Mutating a nanobody against an ABM domain-containing protein

The target is an ABM domain-containing protein from Dacrymycetaceae.

Target sequence: MASNPSEIKGTSIHLIAQMTAKPGQAEAILKHLKNVQVNAHSDNEPGCNRYDVVRYEDHFAVIENYSTQGDVDIHMASEQFKAFAAEVESLTVPGTFILKFFGET

Starting nanobody, numbered sequentially rather than by an antibody scheme: QVKLEESGGGLVQAGRSLRLSCAASEHMDSFLFIGWFRQAPGKERESVAVIFIRDGSTSYADSVKGRFTISRDNAKKTLYLQMNSLKPEDTAVYYCAALVLRREAQLSWGQGTQVTVSS

The two are predicted to dock like this:
Amino acid sequence: MASNPSEIKGTSIHLIAQMTAKPGQAEAILKHLKNVQVNAHSDNEPGCNRYDVVRYEDHFAVIENYSTQGDVDIHMASEQFKAFAAEVESLTVPGTFILKFFGET
Amino acid sequence: QVKLEESGGGLVQAGRSLRLSCAASEHMDSFLFIGWFRQAPGKERESVAVIFIRDGSTSYADSVKGRFTISRDNAKKTLYLQMNSLKPEDTAVYYCAALVLRREAQLSWGQGTQVTVSS
């Protein structure tokens, strides 16, 4: 298994983000994730091939794909992602915000 | 997981300054962000200041802008928080936390350092 995204060789990078909303915070998380999605689908992120926000009750996941590590870096430096990251502790149940990186099979 | 250890807290009069330090067990080059959080009695933990490692940008809570400065020393694996013009409402346990980019990445937390600001 890869210990960070730079260890994923010869392939696009898949990312699964997961989080559980604190009581009453699900809509705030959704607003943030939609803002990130709009930018990810725009010309600001030409290397973002997928950004799908999915939800069950207070549980969210984002299914993502990037062509290169540089494209992941662009995504995580976006103002929308940083705005969410600055609030993630106040919006999510402790220990539930998790990012998992995968290569293709 | 990365180990984080805070220091520099204490009792200080309002209007004075303190500098907090956070020692990390590894270099920060693989971190997405590292920052300071605080929890006052009876309140939820809140973000105070964060550095995003790849572009060096910072984010501050509105309540501390202009008074607190976050910085780091990569060679020493240390994060700092300079807290100027302290107010009684800054009284809290201050925590260092980081998101380290690994196959599975989630927040790692220190044990905290108490800051008490007296009138």
């Amino acid at each position: 298994m890869a210990s960070n995204p730079s260890e994923i060789k010869g392939t696009s990078i898949h990312l699964i983000a997961q989080m559980t909303a604190k009581p009453g915070q699900a809509e705030a998380i959704l607003k943030h994730l939609k803002n990130v999605q709009v930018n990810a689908h725009s010309d600001n992120e030409p290397g973002c091939n997928r950004y799908d926000v999915v939800r069950y009750e207070d549980h969210f996941a984002v299914i993502e794909n990037y062509s290169t590590q540089g494209d992941v870096d662009i995504h995580m430096a976006s103002e929308q992602f940083k705005a969410f990251a600055a609030e993630v502790e106040s919006l999510t149940v402790p220990g539930t915000f998790i990012l998992k990186f995968f290569g293709e099979t | 997981q990365v180990k984080l250890e805070e220091s520099g807290g204490g009792l200080v009069q309002a209007g004075r300054s303190l500098r907090l330090s956070c020692a990390a067990s590894e270099h920060m080059d693989s971190f997405l962000f590292i920052g300071w959080f605080r929890q006052a009695p009876g309140k939820e933990r809140e973000s105070v200041a964060v550095i995003f490692i790849r572009d060096g940008s910072t984010s501050y809570a509105d309540s501390v802008k202009g008074r607190f400065t976050i910085s780091r020393d990569n060679a020493k694996k240390t994060l700092y928080l300079q807290m100027n013009s302290l107010k009684p409402e800054d009284t809290a346990v201050y925590y260092c936390a980081a998101l380290v980019l690994r196959r599975e990445a989630q927040l790692s937390w220190g044990q905290g350092t108490q800051v008490t600001v007296s009138s």

Every structure and every change in binding below is a computed prediction, not a measurement.

1. Basically, combining L99I, R103K, A105S and Q106M in the binder's CDR3 pushes predicted binding downward. In the starting design, binder R103 and A105 form backbone-to-backbone hydrogen bonds with F101 and L99 of a target strand. Binder Q106 rests on target I98, and binder L99 grazes target F97 and L99. The mutant cannot be placed reliably, so its contacts are unknown and no single mutation can be blamed. The starting design remains the current lead.

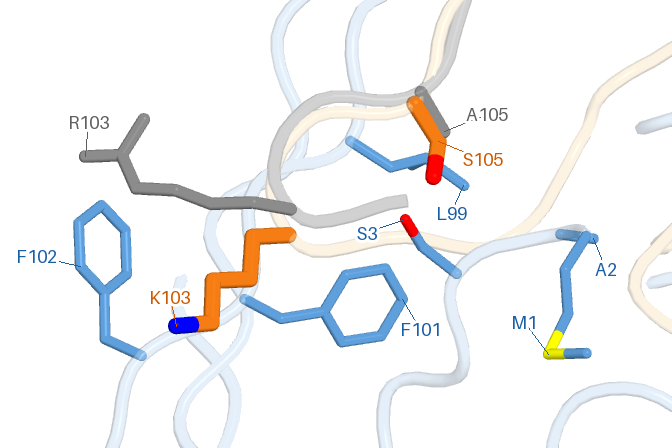
R103K and A105S near target L99 and F101, with old side chains in gray, new ones in orange and target residues in blue. Only one of the repeated predictions is pictured each time, with dashes for its possible hydrogen bonds; the description keeps to bonds found in a majority of the models.

2. Upon A105G, the complex is predicted to form less readily than with the current lead. The backbone hydrogen bond to target L99 survives, and binder R45 even gains packing against target E89, so the contacts do not explain the loss. Glycine may make this stretch of CDR3 more flexible and costlier to hold against the strand.

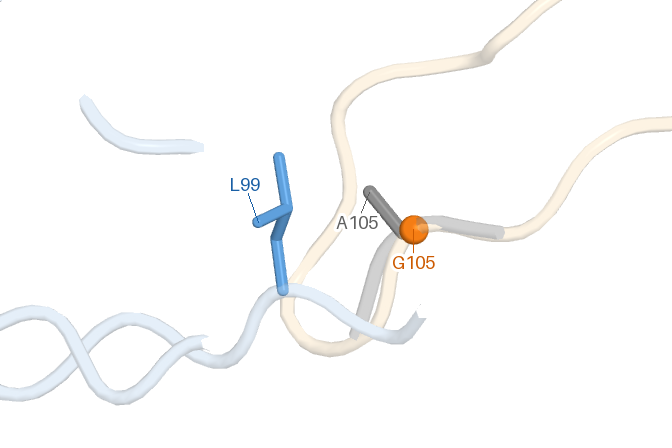
A105G beside target L99.

3. If R102G and R103K are introduced, binding is expected to weaken greatly. Binder R102 only brushes target F101, while R103 bonds to that residue's backbone. The mutant has no dependable modelled position. Lysine preserves the charge at 103, whereas glycine removes a charge and loosens the backbone at 102, but their effects cannot be separated here.

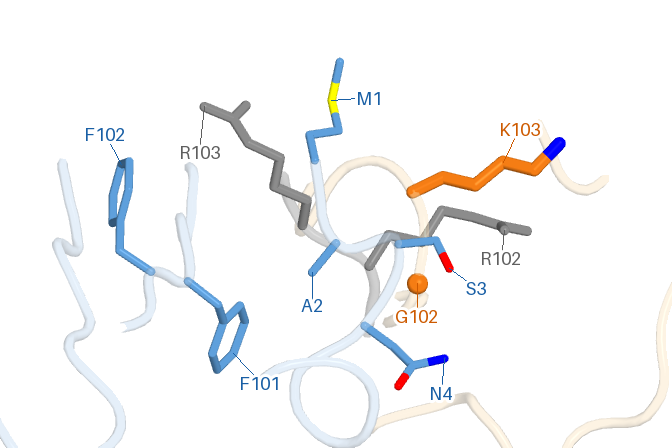
R102G and R103K laid onto the earlier design's pose, near target S3, N4 and F101.

4. Together, D55Q, L101F, R103L and L107V push predicted binding sharply downward. In the current lead, binder D55 in CDR2 forms a salt bridge with target K82, and binder L101 lies against target M76 and F101. Binder R103 pairs with the strand, and L107 skims target V88 and E89. The mutant's placement is uncertain, so a lost charge pair and crowding at binder position 101 are only possible causes.

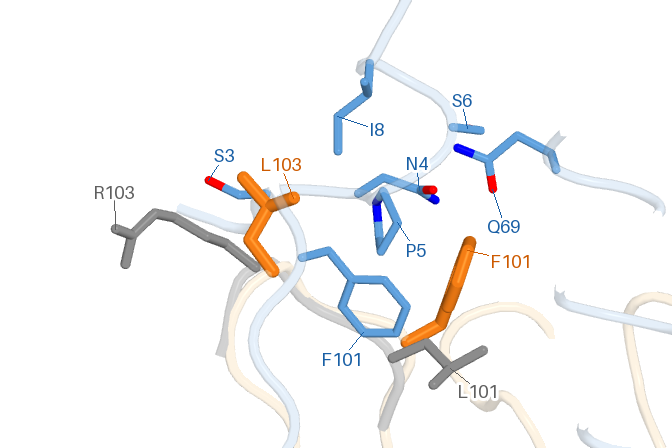
R103L and L101F near target P5, I8 and F101.

5. Upon R102D alone, the modelled complex forms far less readily. The arginine's marginal contact with target F101 hardly accounts for this, and no trustworthy arrangement emerges for the aspartate. Reversing the charge may disturb the conformation of CDR3 or its electrostatic fit to the target. A residue can matter even when it makes little direct contact.

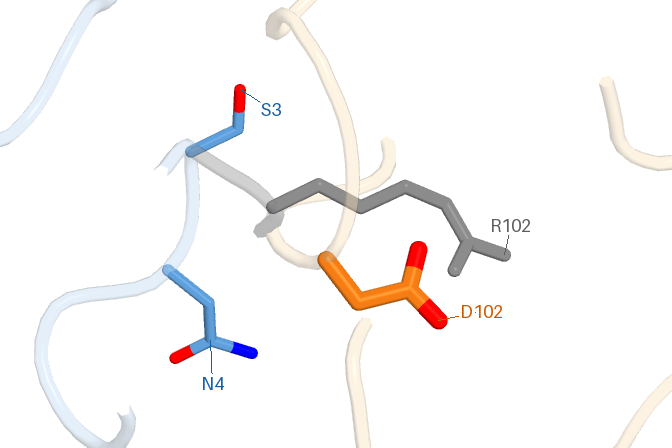
R102D near target S3 and N4.

6. If S59G and R103L are introduced, predicted binding stays about the same, and neither is kept. Binder position 59 in CDR2 loses its faint contact with target A86. Binder L103 retains the backbone bond to target F101 and adds packing against target S3 and I8, while binder L101 picks up target P5. Arginine thus appears dispensable at 103, although the extra contacts bring this pair no net gain.

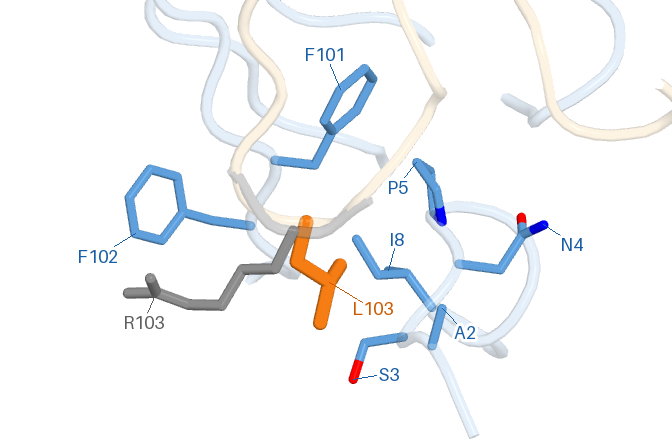
R103L among target S3, P5, I8 and F101.

7. F33S, in CDR1, drives predicted binding steeply downward. The phenylalanine covers A85 on a target helix, whereas the serine mutant cannot be positioned with confidence. An alanine offers only a nonpolar methyl group, and a small polar serine is probably a poor cover for it.

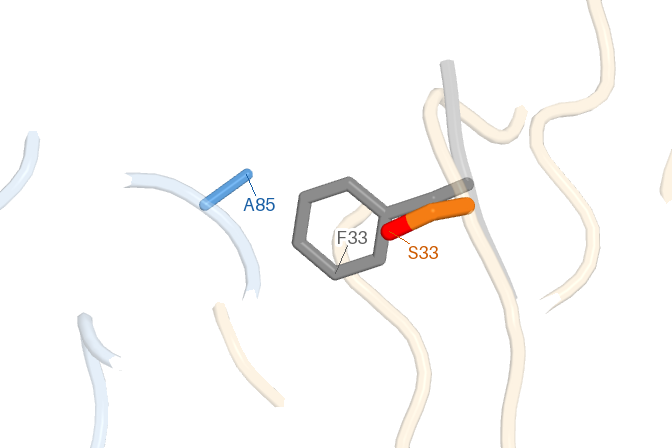
F33S beside target A85.

8. Upon V100A and A105S, the complex is predicted to form more readily, and this mutant becomes the current lead. Binder position 100 has no stable contact with the target before or after, and S105 keeps the backbone bond to target L99. The contacts therefore leave the gain unexplained. A better-seated CDR3 is plausible, but neither mutation can take the credit alone.

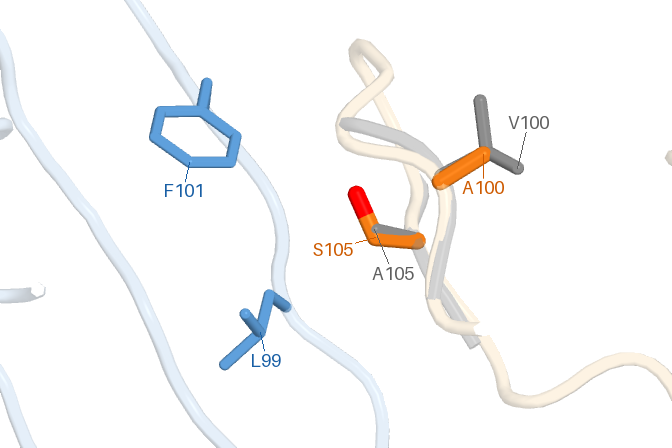
V100A and A105S near target L99 and F101.

9. If R103G is introduced, binding is expected to weaken greatly. The backbone bond to target F101 persists, but binder L101 loses its packing against target M76. Since leucine is tolerated at 103 in mutant 6, lost charge is an unlikely sole cause. More probably, glycine loosens the loop that holds its neighbours in place.

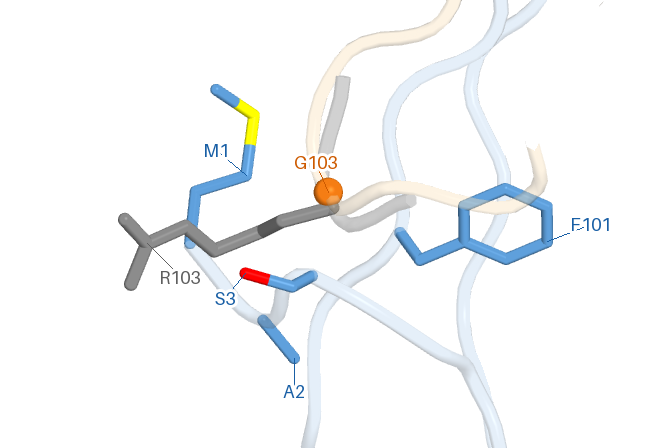
R103G near target S3 and F101.

10. Basically, L99F pushes predicted binding upward, and it joins the current lead. The binder's leucine only just reaches target F97 and L99, whereas phenylalanine packs against both. The larger aromatic side chain seems to fill space over this hydrophobic patch, where a target loop runs into the strand.

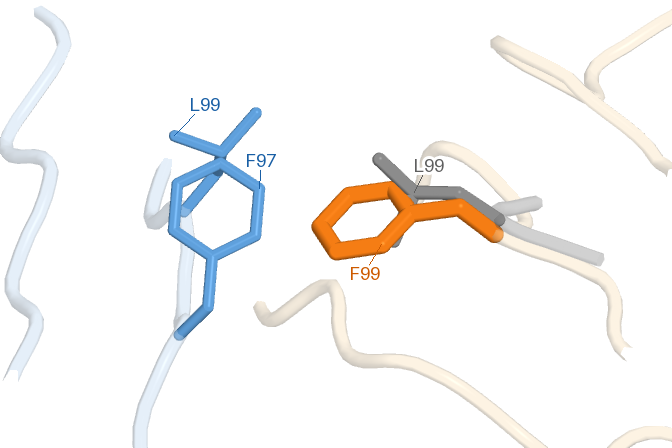
Binder L99F beside target F97 and L99.

11. Upon F52L, F99T, S105I and L107N, the modelled complex forms far less readily. In the current lead, binder F52 lies on target K82 and A85, and binder F99 on target F97 and L99. Binder S105 both bonds to and rests against target L99, while L107 grazes target E89 and F97. The mutant has no reliable placement. Removing two aromatic rings plausibly costs nonpolar packing, though any of the four mutations may contribute.

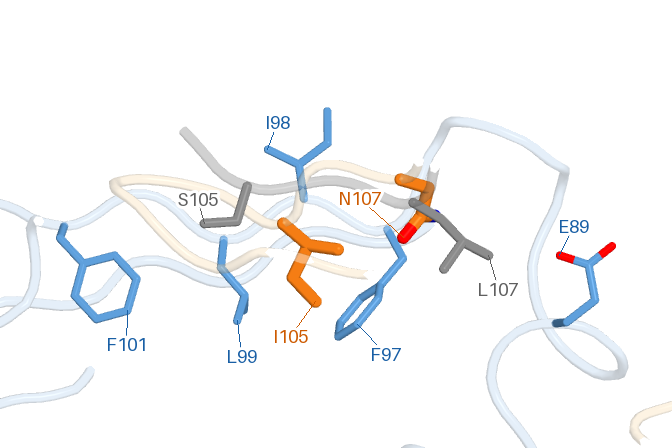
S105I and L107N laid onto the earlier design's pose, near target E89, F97 and L99.

12. If F33L, R54K, R103L and E104V are introduced, predicted binding stays about level, and the current lead is unchanged. Binder K54 preserves the packing and salt bridge with target D73. Binder L103 keeps its backbone bond to target F101, adds one to target S3, and packs against both and target I8. However, binder L33 scarcely reaches target A85, V104 keeps target K100 but loses I98, and binder R45 loses its salt bridge to target E89. Gains and losses may cancel.

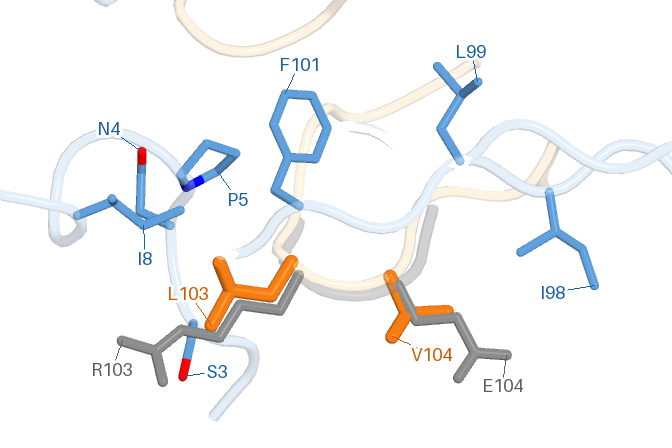
R103L and E104V near target S3, I8, I98 and F101.

13. L107F moves predicted binding upward and is carried forward. Leucine makes only glancing contact with target E89 and F97, while phenylalanine settles against V88 and E89 on the target helix. As at binder position 99, a larger ring appears to close a gap, here by covering a valine and probably the nonpolar stem of a glutamate.

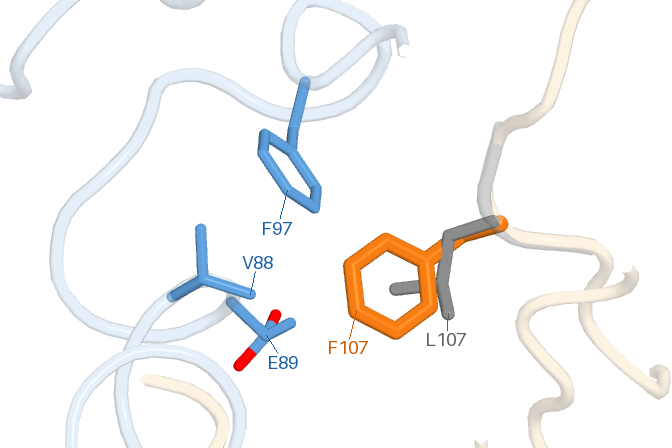
L107F beside target V88, E89 and F97.

14. Upon F33L, G56D, E104V and Q106R, the complex is predicted to form more readily, and all four enter the current lead. Binder L33 still covers target A85, position 56 stays without a stable contact, and V104 keeps target K100 while giving up I98. Binder R106 now lies against target I98, which glutamine only brushed. Binder S105 and F107 also gain packing on target L99 and F97, respectively. CDR3 may sit more snugly, but no single mutation is isolated as the cause.

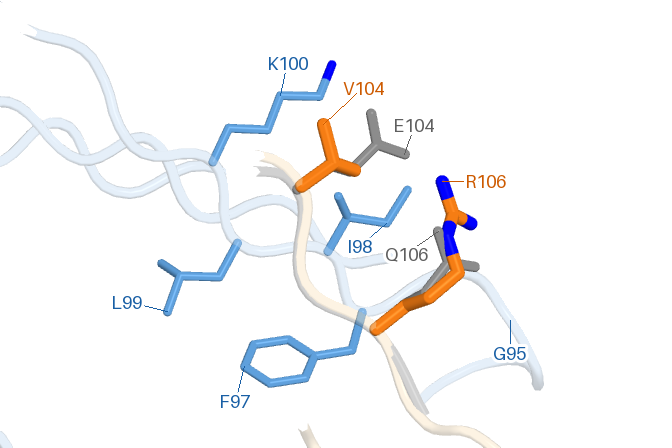
E104V and Q106R near target F97, I98 and K100.

15. If F52M, S57I, R102Q and R106E are introduced, binding is expected to fall sharply. Binder M52 keeps target K82 but loses A85 and A86, and I57 lacks serine's hydrogen bond to target K82. Binder E106 only skims target F97 and I98, and position 102 remains marginal. Elsewhere, binder L32, L101 and S105 lose packing on target M76, F101 and L99, respectively. Losses across all three CDRs suggest a generally looser fit.

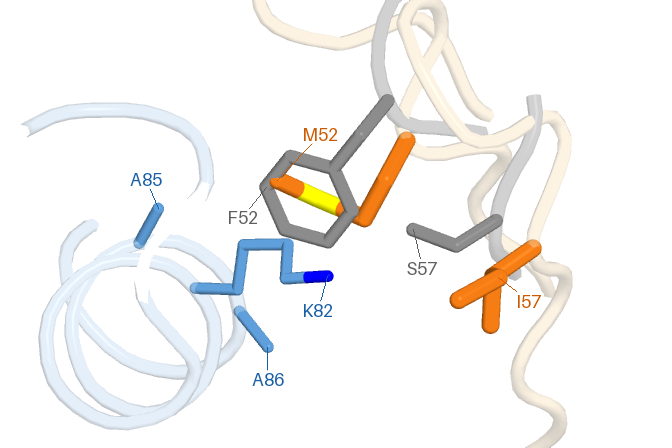
F52M and S57I beside target K82, A85 and A86.

16. F107N alone pushes predicted binding far downward. Asparagine still touches target E89 and adds a hydrogen bond to it, but packing on target V88 and F97 disappears, as does the salt bridge from binder R45 to target E89. The new polar bond apparently cannot repay these losses, which agrees with the ring's benefit in mutant 13.

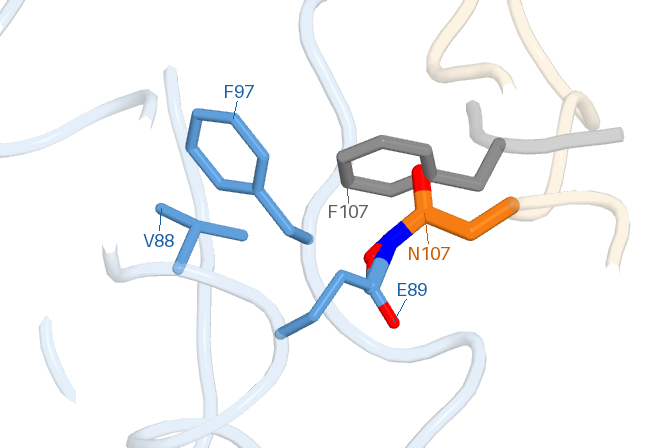
F107N beside target V88, E89 and F97.

17. Upon D55Y and L101H, the modelled complex forms much less readily. Tyrosine removes the negative charge paired with target K82, and histidine puts a polar ring where leucine meets the nonpolar target M76 and F101. Either could be costly, but the mutant's position is too uncertain to reveal its contacts.

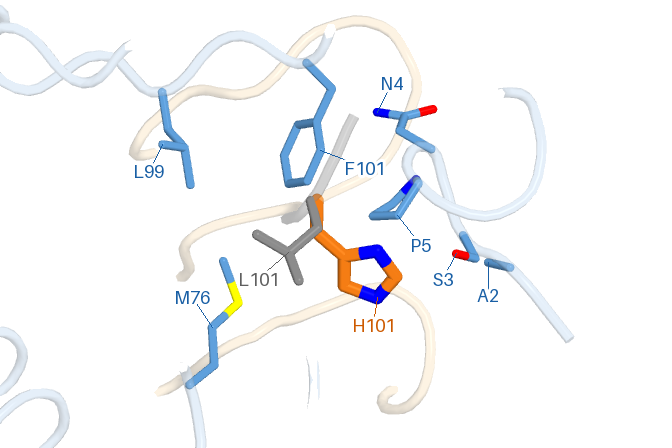
L101H laid onto the earlier design's pose, near target M76 and F101.

18. If S30P, L33S, F52E and S105A are introduced, predicted binding weakens greatly, and no reliable placement emerges. Binder S30 has no stable contact, though proline could reshape CDR1. Binder L33 and F52 both cover target A85, so polar replacements probably suit that surface poorly. S105A restores the starting residue opposite target L99, and its share of the outcome is unknown.

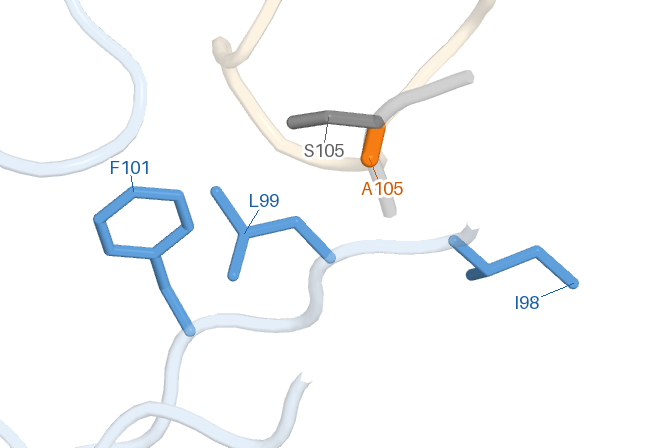
S105A laid onto the earlier design's pose, near target I98, L99 and F101.

The best design overall is mutant 14, which carries F33L, G56D, L99F, V100A, E104V, A105S, Q106R and L107F. It is predicted to bind far better than the starting nanobody, and its interface is modelled with confidence.

Final sequence: QVKLEESGGGLVQAGRSLRLSCAASEHMDSFLLIGWFRQAPGKERESVAVIFIRDDSTSYADSVKGRFTISRDNAKKTLYLQMNSLKPEDTAVYYCAAFALRRVSRFSWGQGTQVTVSS

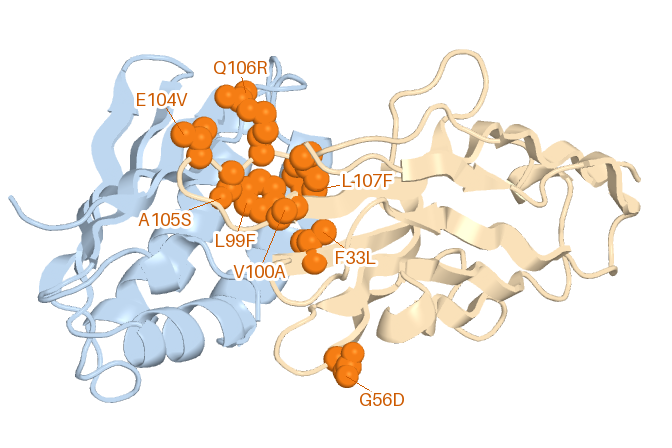
The whole final complex, with the target in pale blue, the binder in pale orange and the side chains that differ from the start as orange spheres.

The predictions favor a CDR3 that pairs with the target strand, through backbone bonds from binder positions 103 and 105 to target F101 and L99, and surrounds those bonds with nonpolar packing. The clearest gains come from phenylalanine at binder 99, over target F97 and L99, and at binder 107, over target V88, E89 and F97. Binder L101 covers target M76 and F101. Binder V104, S105 and R106 line the strand, though their benefit is seen only in combinations.

On the target's helical surface, the favored design places hydrophobic binder L32 against target M76 and F81, and binder L33 and F52 around target A85. Complementary charges accompany them: binder R54, D55, E44 and R45 pair with target D73, K82, K22 and E89, respectively, although none of these pairs is tested alone.

The predictions disfavor glycine at binder 103 or 105, serine at 33, asparagine at 107 and aspartate in place of R102. Overall, they favor a well-ordered CDR3 and hydrophobic side chains large enough to reach the target's nonpolar patches.